Designing an Antibody Fv Against TmcE

The target is TmcE, from Actinomycetes: MFETLKEVLVDKLEADPEEITPEATVEDAGLDSLSIVELSIILEKDHAIAITDDELLAAPTIGDMARLMEERNAAL

The starting heavy chain (HC) and light chain (LC), each numbered sequentially: VH: QVKLVQSGAEVKKPGASVKVSCKASGYTISKLAFAWVRQAPGQGLEWIGEIDVEDGETNYAQKFQGRATMTADTSTSTVYMELSSLRSEDTAVYYCARFSEVLHLFHVWGQGTTVTVSS VL: DIQMTQSPSSLSASVGDRVTITCQASQDIGKYLNWYQQKPGKAPKLLIYYASNLNSGVPSRFSGSGSGTDYTFTISSLQPEDIATYYCQQGDSYPLTFGGGTKVEIK

Structure prediction before any mutation:
């Protein structure tokens, strides 16, 4: 899921690919709360993964967001 | 969160121009988008247009095309909206907002700038 | 242009009442429907995005639903601080358009 998340962040949300690592925080990645709102909707709409912006913001790192995506995808 | 602080109130005569500023204090705006929305006294909200700061692309409502110009200065983290050929019906509060190009929504709003056009 | 017909234009209700506001688009807007709260003398504030998603920090008494052309905004238990005008806004097609607003007052 990390590579999928990275592709969304880079291609849809204009993140710098060099800043997207599993250890990066939202702030390290240059993302703001609006970007996380957009991410939540893209994941639900395009990937059928239901994760709220509050849940994404609660994840400490981008890697933790990817783990949350794996958990929600596996629950289906 | 991005905080948006707009320039002060303006009083203009018909035919003049106004330029309103919107500063995103403490934030880099180079990859962000912003929109402008106005509200005439006692009226609802009206979208004017938007700017993608990264590529400088703008999109204006048809009624403002040719009169509105939106620009950005990344060195000062400030976006601008200039409205020319002012008329009395341009009297309104002008808001800037963080704009989502994905959802087409206005996330965080400035405090508003009152523009009064009178002879 | 997509016209947004918002109903009612005003309402008065008691603290604790359930409040319902509707918004009808002139064509299918695919859930690109957002709700804003504007208190007197203040800028609008985003409450609900993409028809049903609560913006961060918005109390859970606010909710949205709908699809296609018909959308509903609900306050489950009206509070004194909810006195405001509420606007829907479609994000499906340019020009972006707002409903006419609903002024909510306390009896």
């Amino acid at each position: 899921m990390f590579e999928t998340l990275k592709e969304v962040l880079v291609d849809k949300l204009e993140a710098d690919p060099e800043e997207i690592t599993p250890e990066a925080t939202v702030e390290d990645a240059g993302l703001d709360s609006l970007s996380i709102v957009e991410l939540s909707i893209i994941l639900e709409k395009d990937h059928a993964i239901a994760i709220t912006d509050d849940e994404l913001l609660a994840a400490p790192t981008i890697g933790d967001m990817a783990r949350l995506m794996e958990e929600r995808n596996a629950a289906l | 969160q991005v905080k948006l602080v707009q320039s002060g109130a303006e009083v203009k005569k018909p035919g003049a121009s106004v330029k309103v500023s919107c500063k995103a204090s403490g934030y880099t705006i180079s990859k962000l988008a912003f929109a402008w929305v106005r509200q005439a006294p006692g009226q609802g909200l009206e979208w004017i247009g938007e700017i993608d700061v990264e590529d400088g692309e703008t999109n204006y409502a048809q009624k403002f095309q040719g009169r509105a110009t939106m620009t950005a200065d990344t060195s000062t983290s400030t976006v601008y909206m200039e409205l020319s050929s002012l008329r009395s019906e341009d009297t309104a509060v002008y808001y800037c907002a963080r704009f989502s190009e994905v959802l087409h929504l206005f996330h965080v709003w400035g405090q508003g700038t009152t523009v009064t056009v009178s002879s | 242009d997509i016209q947004m017909t918002q109903s009612p234009s005003s309402l008065s209700a008691s603290v604790g009442d359930r409040v319902t506001i509707t918004c009808q688009a002139s064509q299918d807007i695919g859930k690109y429907l957002n709700w804003y709260q504007q208190k007197p003398g203040k800028a609008p504030k985003l409450l609900i995005y993409y028809a049903s998603n609560l913006n961060s920090g918005v109390p859970s008494r606010f909710s949205g639903s709908g699809s296609g052309t018909d959308y509903t905004f609900t306050i489950s238990s009206l509070q004194p601080e909810d006195i405001a005008t509420y606007y829907c806004q479609q994000g499906d097609s340019y020009p972006l358009t707002f409903g006419g607003g609903t002024k909510v007052e306390i009896k």

All structures and binding outcomes here are computed, and none has been measured.

The first candidate combines HC H107Y, LC Y32E and LC N55L. HC His107, in CDR-H3, rests against the target's Ser33 and Leu34, LC Tyr32 hydrogen-bonds to target Lys45, and LC Asn55 grazes target Val37. (Residues without HC or LC are always the target's.) Predicted status of this trio: affinity improved over the starting design. HC Tyr107 keeps the packing and adds a hydrogen bond to Ser33, which HC Gln1 gives up, while LC Glu32 and LC Leu55 make only slight contact. No single mutation can take the credit, but all three enter the reference, the best design so far.

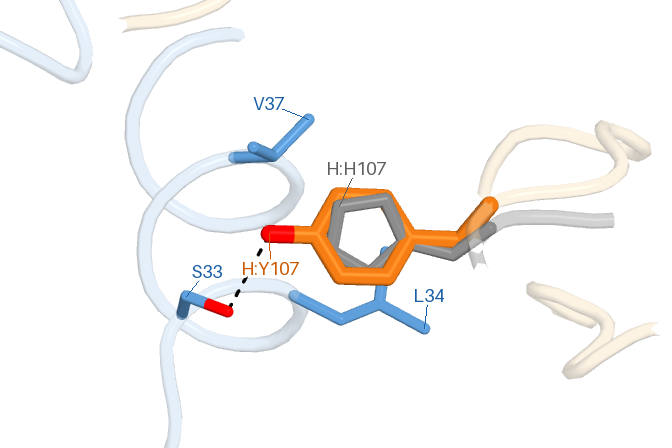
HC H107Y beside Ser33, Leu34 and Val37, with the old side chain gray, the new one orange and target residues blue. In every panel, a dashed line is a polar contact in that particular model; the text goes by what most predictions agree on, which may be fewer bonds.

Next comes HC S100Y, replacing a CDR-H3 serine that touches Leu34 and hydrogen-bonds to Glu38. My guess, from the modelling, is that it greatly weakens binding. No reliable bound arrangement emerges, perhaps because the ring has no room.

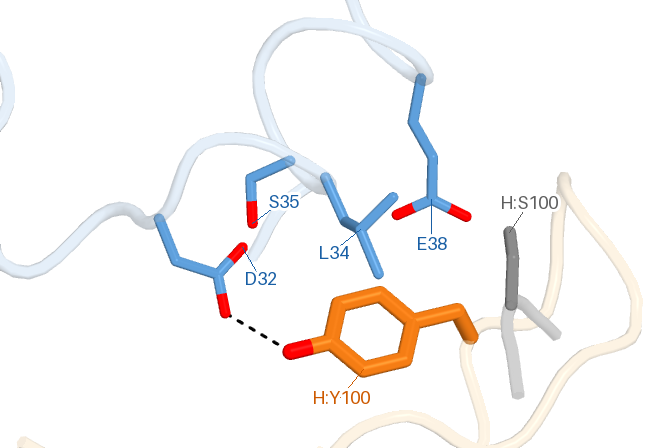
HC S100Y with Asp32, Leu34, Ser35 and Glu38.

HC S100I replaces the same serine, between Leu34 and Glu38, with a branched hydrocarbon. This variant's affinity is estimated to be far lower than the reference's. Again the model cannot place the antibody with confidence. Isoleucine adds bulk and offers Glu38 no hydrogen bond, and either could matter.

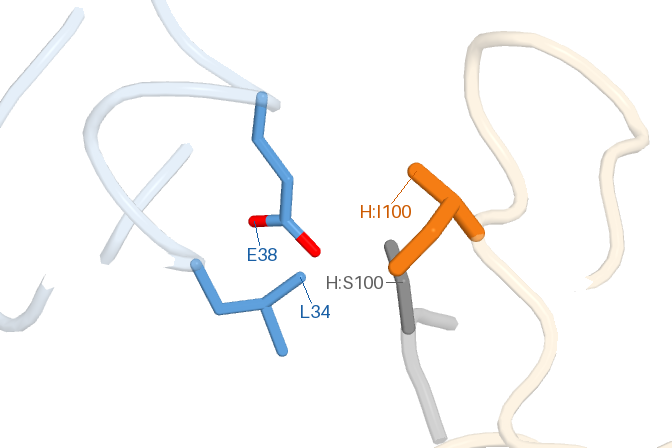
HC S100I with Leu34 and Glu38.

Now consider HC R98K, HC Y107N and LC Y50F together. HC Arg98 forms a salt bridge with Asp32 and lies against Leu34, HC Tyr107 holds Ser33 and Leu34, and LC Tyr50 leans on Ile41 and Lys45. Predicted status: affinity diminished versus the reference. The antibody shifts, HC Lys98 pairs with Glu14 instead, and the other two new residues find no lasting partner. Losing several anchors at once probably outweighs the new salt bridge.

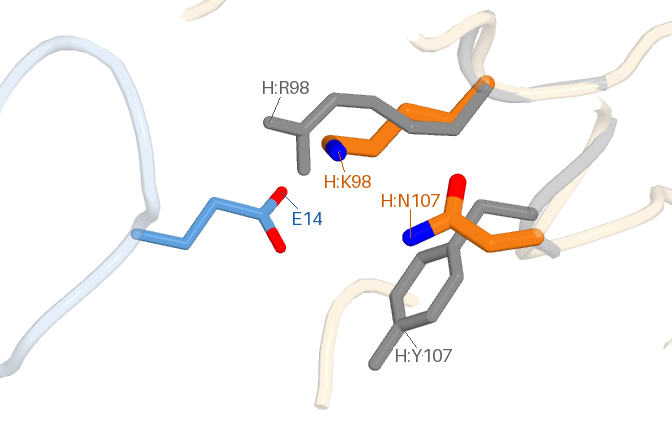
HC R98K and HC Y107N with Glu14, the old binder superposed on the new pose.

HC S100A removes just the hydroxyl that bonds to Glu38, from the serine next to Leu34. I expect it to weaken binding. Alanine packs against both residues, the HC Val102 backbone bonds to Glu38, and LC Glu32 pairs with Lys45. Since these gains do not compensate, the hydroxyl seems useful, though the milder penalty suggests that small size matters too.

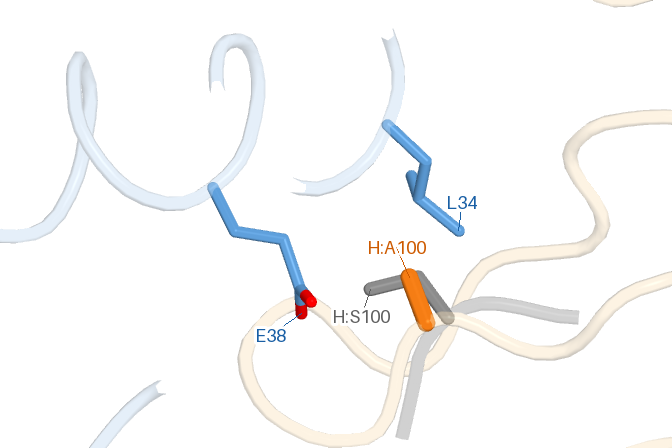
HC S100A with Leu34 and Glu38.

HC Y107R puts a positive charge in place of the ring on Ser33 and Leu34. Its affinity is estimated to be lower than the reference's. Arginine bridges to Asp32 and Glu38, bonds to Ser35 and still touches Leu34, but the antibody docks differently. Attractive charge pairs may be poor compensation for disturbing the wider fit.

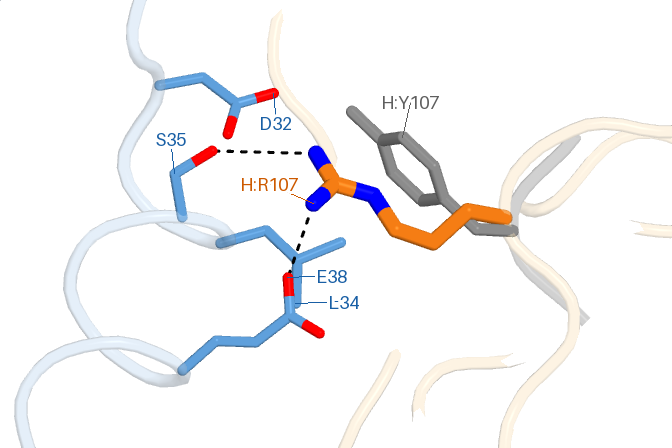
HC Y107R with Asp32, Leu34, Ser35 and Glu38, the old binder superposed on the new pose.

LC L54H changes a CDR-L2 leucine that only brushes Asp53. Predicted status: affinity about the same as the reference's. Histidine is equally peripheral, which probably explains the indifference, and the leucine stays.

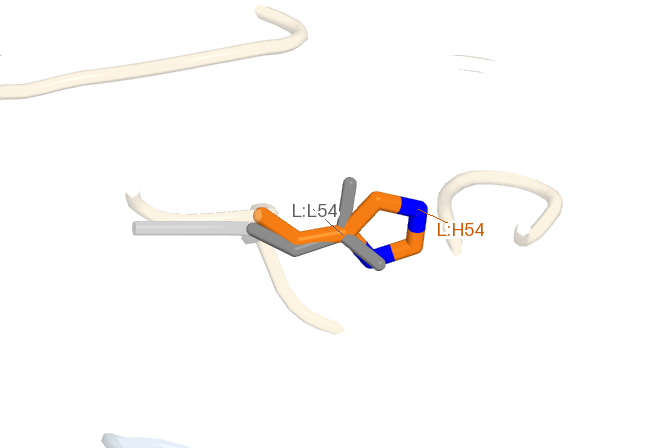
LC L54H, with no target residue near enough to draw.

In the same loop, LC S56Y replaces a serine that bonds to Asp54 and, through its backbone, to Asp53. My prediction is that it strengthens binding. Tyrosine keeps the backbone bond, spreads over Ser33, Val37, Asp53 and Leu57, and hydrogen-bonds to Ser33. The broader coverage plausibly repays the lost Asp54 bond, and LC Tyr56 joins the reference.

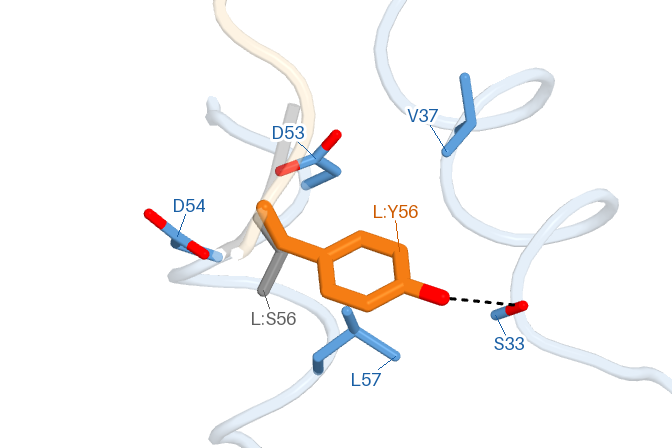
LC S56Y with Ser33, Val37, Asp53, Asp54 and Leu57.

HC R98D reverses the charge of the arginine that pairs with Asp32 and covers Leu34. The estimated affinity is far below the reference's. Aspartate scarcely reaches Leu34, the salt bridge is gone, and LC Tyr56 loses its hold on Ser33. This acidic part of the target appears to call for a long, positive side chain.

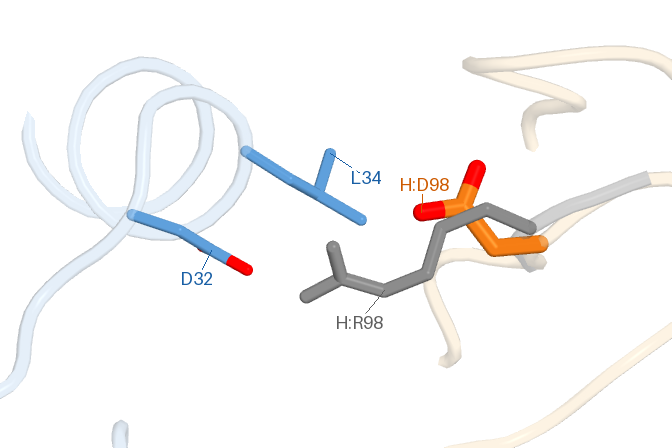
HC R98D with Asp32 and Leu34.

The next candidate carries LC Y50D, LC L54K and LC Y56H. LC Tyr50 lies on Ile41 and Lys45, LC Leu54 skims Asp53, and LC Tyr56 spans Ser33, Val37, Asp53 and Leu57. Predicted status: affinity greatly diminished. LC Asp50 gains a salt bridge to Lys45, but LC Lys54 has no stable contact, LC His56 engages only Asp54, and LC Tyr49 loses a bond to Asp53. The likely cost is the packing of the two tyrosines, though their shares cannot be separated.

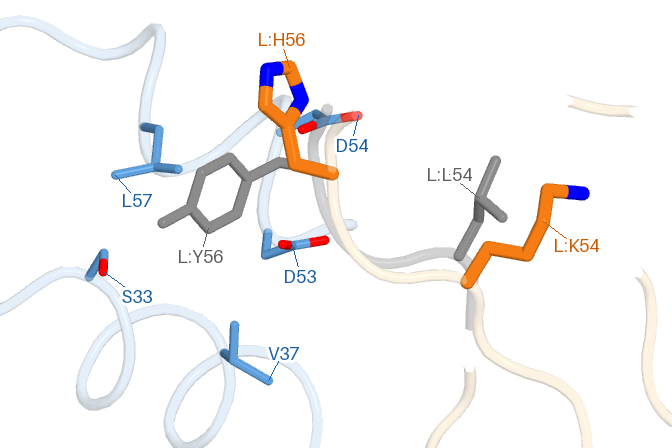
LC Y56H and LC L54K with Ser33, Val37, Asp53, Asp54 and Leu57.

Take HC E54K, LC N53Y and LC Y56S together. HC Glu54 sits near the like-charged Glu14, LC Asn53 lightly touches Ile41 and Glu44, and LC Tyr56 covers the patch around Val37. My guess is that the modelled binding weakens. HC Lys54 pairs with Glu14, and LC Tyr53 packs on Ile41, Glu44 and Thr52 while bonding to Glu44. However, HC Lys31 loses its bond to the Glu14 backbone, and LC Ser56 returns to its earlier contacts. That reversal undoes a change favored on its own, so it may mask benefits from the other two.

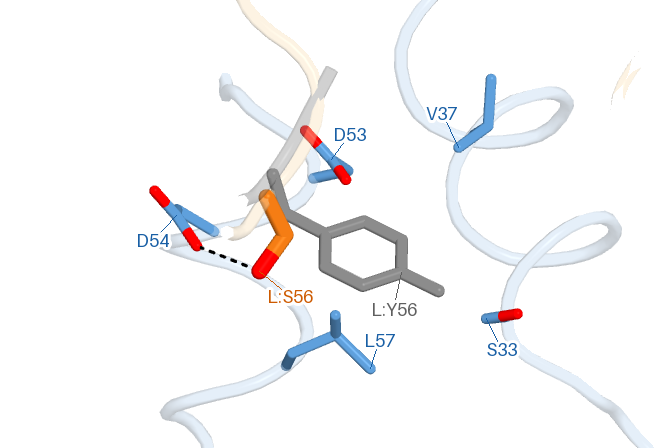
LC Y56S with Ser33, Val37, Asp53, Asp54 and Leu57.

HC V102L lengthens a CDR-H3 side chain that rests on Glu38 and Ile42. Its affinity is estimated to be higher than the reference's. Leucine touches the same pair, and LC Tyr56 gains contact with Asp54. A fuller fit against the helix is possible, although the contacts say little about why. The reference takes on HC Leu102.

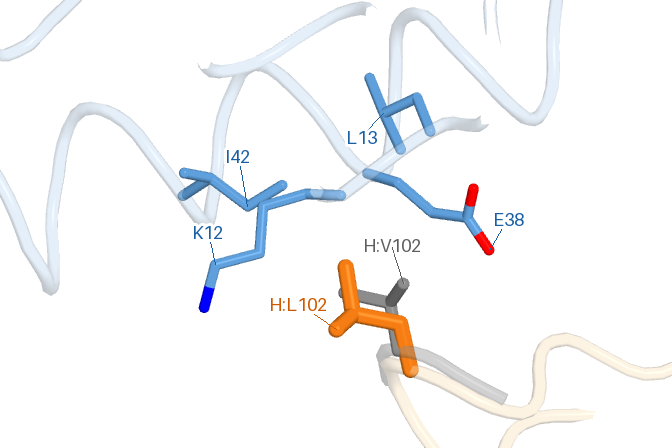
HC V102L with Lys12, Leu13, Glu38 and Ile42.

Next door, HC L103V shortens a side chain packed against Val37, Glu38 and Ile41. Predicted status: affinity improved over the reference. Valine keeps Glu38 and Ile41, while HC Ser100 gains packing on Glu38, LC Glu32 forms a salt bridge with Lys45, and LC Tyr49 bonds to Ser40. Both HC Val103 and LC Tyr56 let go of Val37, and the tyrosine also leaves Ser33. The shorter residue may let its neighbors settle better, and it is carried forward.

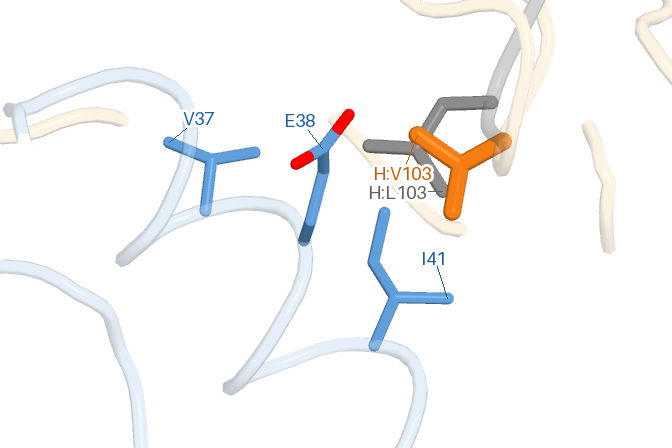
HC L103V with Val37, Glu38 and Ile41.

Another candidate joins HC V103A, LC L55Q and LC Y56K. HC Val103 sits on Glu38 and Ile41, LC Leu55 grazes Val37 and Asp53, and LC Tyr56 contacts Asp54 and bonds through its backbone to Asp53. I expect the combination to weaken binding. HC Ala103 hardly reaches Ile41, LC Gln55 stays marginal, and LC Lys56 keeps the tyrosine's contacts and adds Leu57. Lost packing at HC position 103 is the most visible explanation, but it is not isolated.

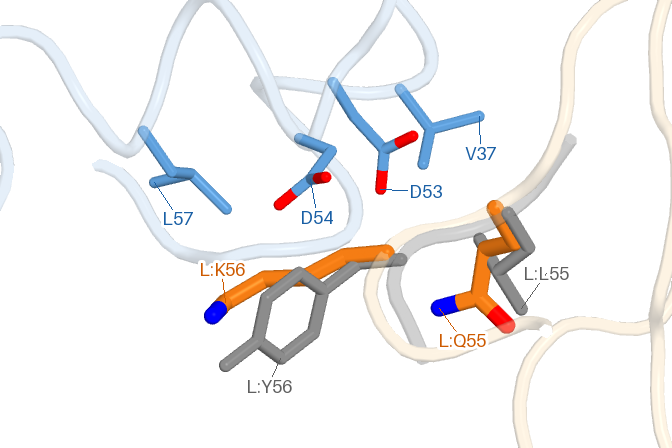
LC Y56K and LC L55Q with Val37, Asp53, Asp54 and Leu57.

Now combine HC E54Q, LC Y49F and LC Y50R. HC Glu54 is still near Glu14. LC Tyr49, a framework residue, packs on Val37, Ser40, Ile41 and Asp53 and bonds to Ser40 and Asp53, while LC Tyr50 covers Ile41, Glu44 and Lys45. The estimated affinity is far lower than the reference's. HC Gln54 removes a repulsion, but LC Phe49 cannot make the hydroxyl's bonds, LC Arg50 brings positive charge beside Lys45, and LC Asn53 loses a bond to Glu44. The light-chain changes probably dominate.

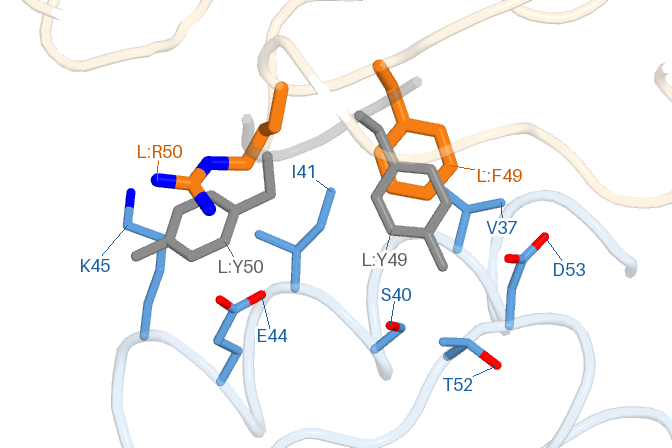
LC Y49F and LC Y50R with Val37, Ser40, Ile41, Glu44, Lys45 and Asp53.

HC S100N offers a larger polar group in place of the serine that touches Leu34 and bonds to Glu38. Predicted status: affinity greatly diminished versus the reference. Asparagine still bonds to Glu38 but loses Leu34, and HC Leu102 comes away from Glu38. A hydrogen bond alone seems insufficient here, since every larger residue tried fares worse than alanine.

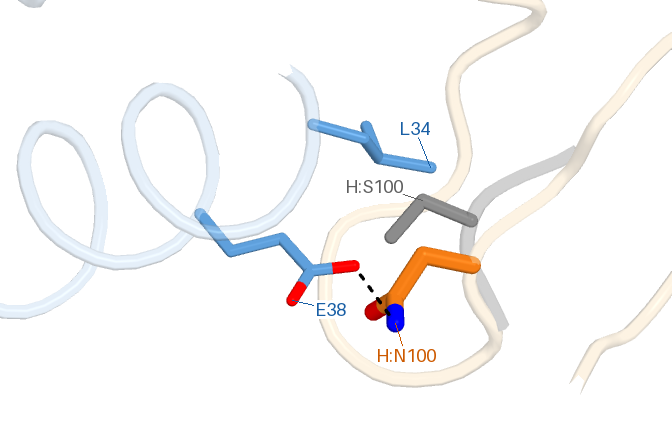
HC S100N with Leu34 and Glu38.

The best design overall carries HC V102L, L103V and H107Y with LC Y32E, N55L and S56Y. It has a confidently modelled interface and is predicted to bind far better than the starting design.

Its sequence is: VH: QVKLVQSGAEVKKPGASVKVSCKASGYTISKLAFAWVRQAPGQGLEWIGEIDVEDGETNYAQKFQGRATMTADTSTSTVYMELSSLRSEDTAVYYCARFSELVHLFYVWGQGTTVTVSS VL: DIQMTQSPSSLSASVGDRVTITCQASQDIGKELNWYQQKPGKAPKLLIYYASNLLYGVPSRFSGSGSGTDYTFTISSLQPEDIATYYCQQGDSYPLTFGGGTKVEIK

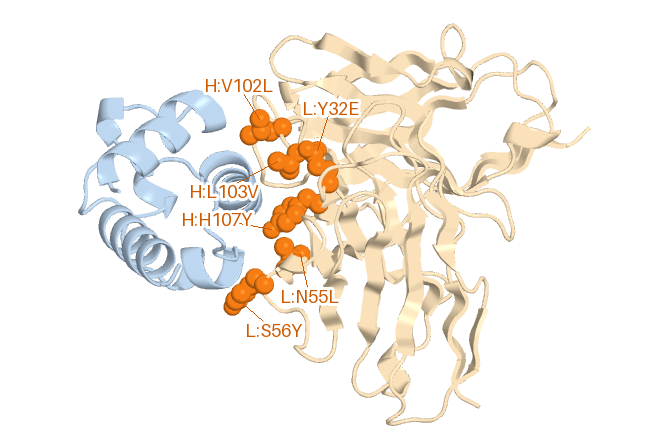
The whole final complex, with the target pale blue, the binder pale orange and the side chains that differ from the start as orange spheres.

For this target, the predictions favor a CDR-H3 closely fitted to the surface from Asp32 to Ile42. That means arginine at HC 98 for Asp32, a small serine at HC 100 for Glu38, leucine and valine at HC 102 and 103 against Glu38 and Ile41, and tyrosine at HC 107 over Ser33 and Leu34. On the light chain they favor tyrosine at LC 56 beside Asp53 and Asp54. With evidence only from combined mutations, they also support tyrosines at LC 49 and 50 around Ile41 and glutamate at LC 32 for Lys45. They argue against bulk at HC 100, negative charge at HC 98, probably positive charge beside Lys45, and trading well-packed tyrosines for salt bridges.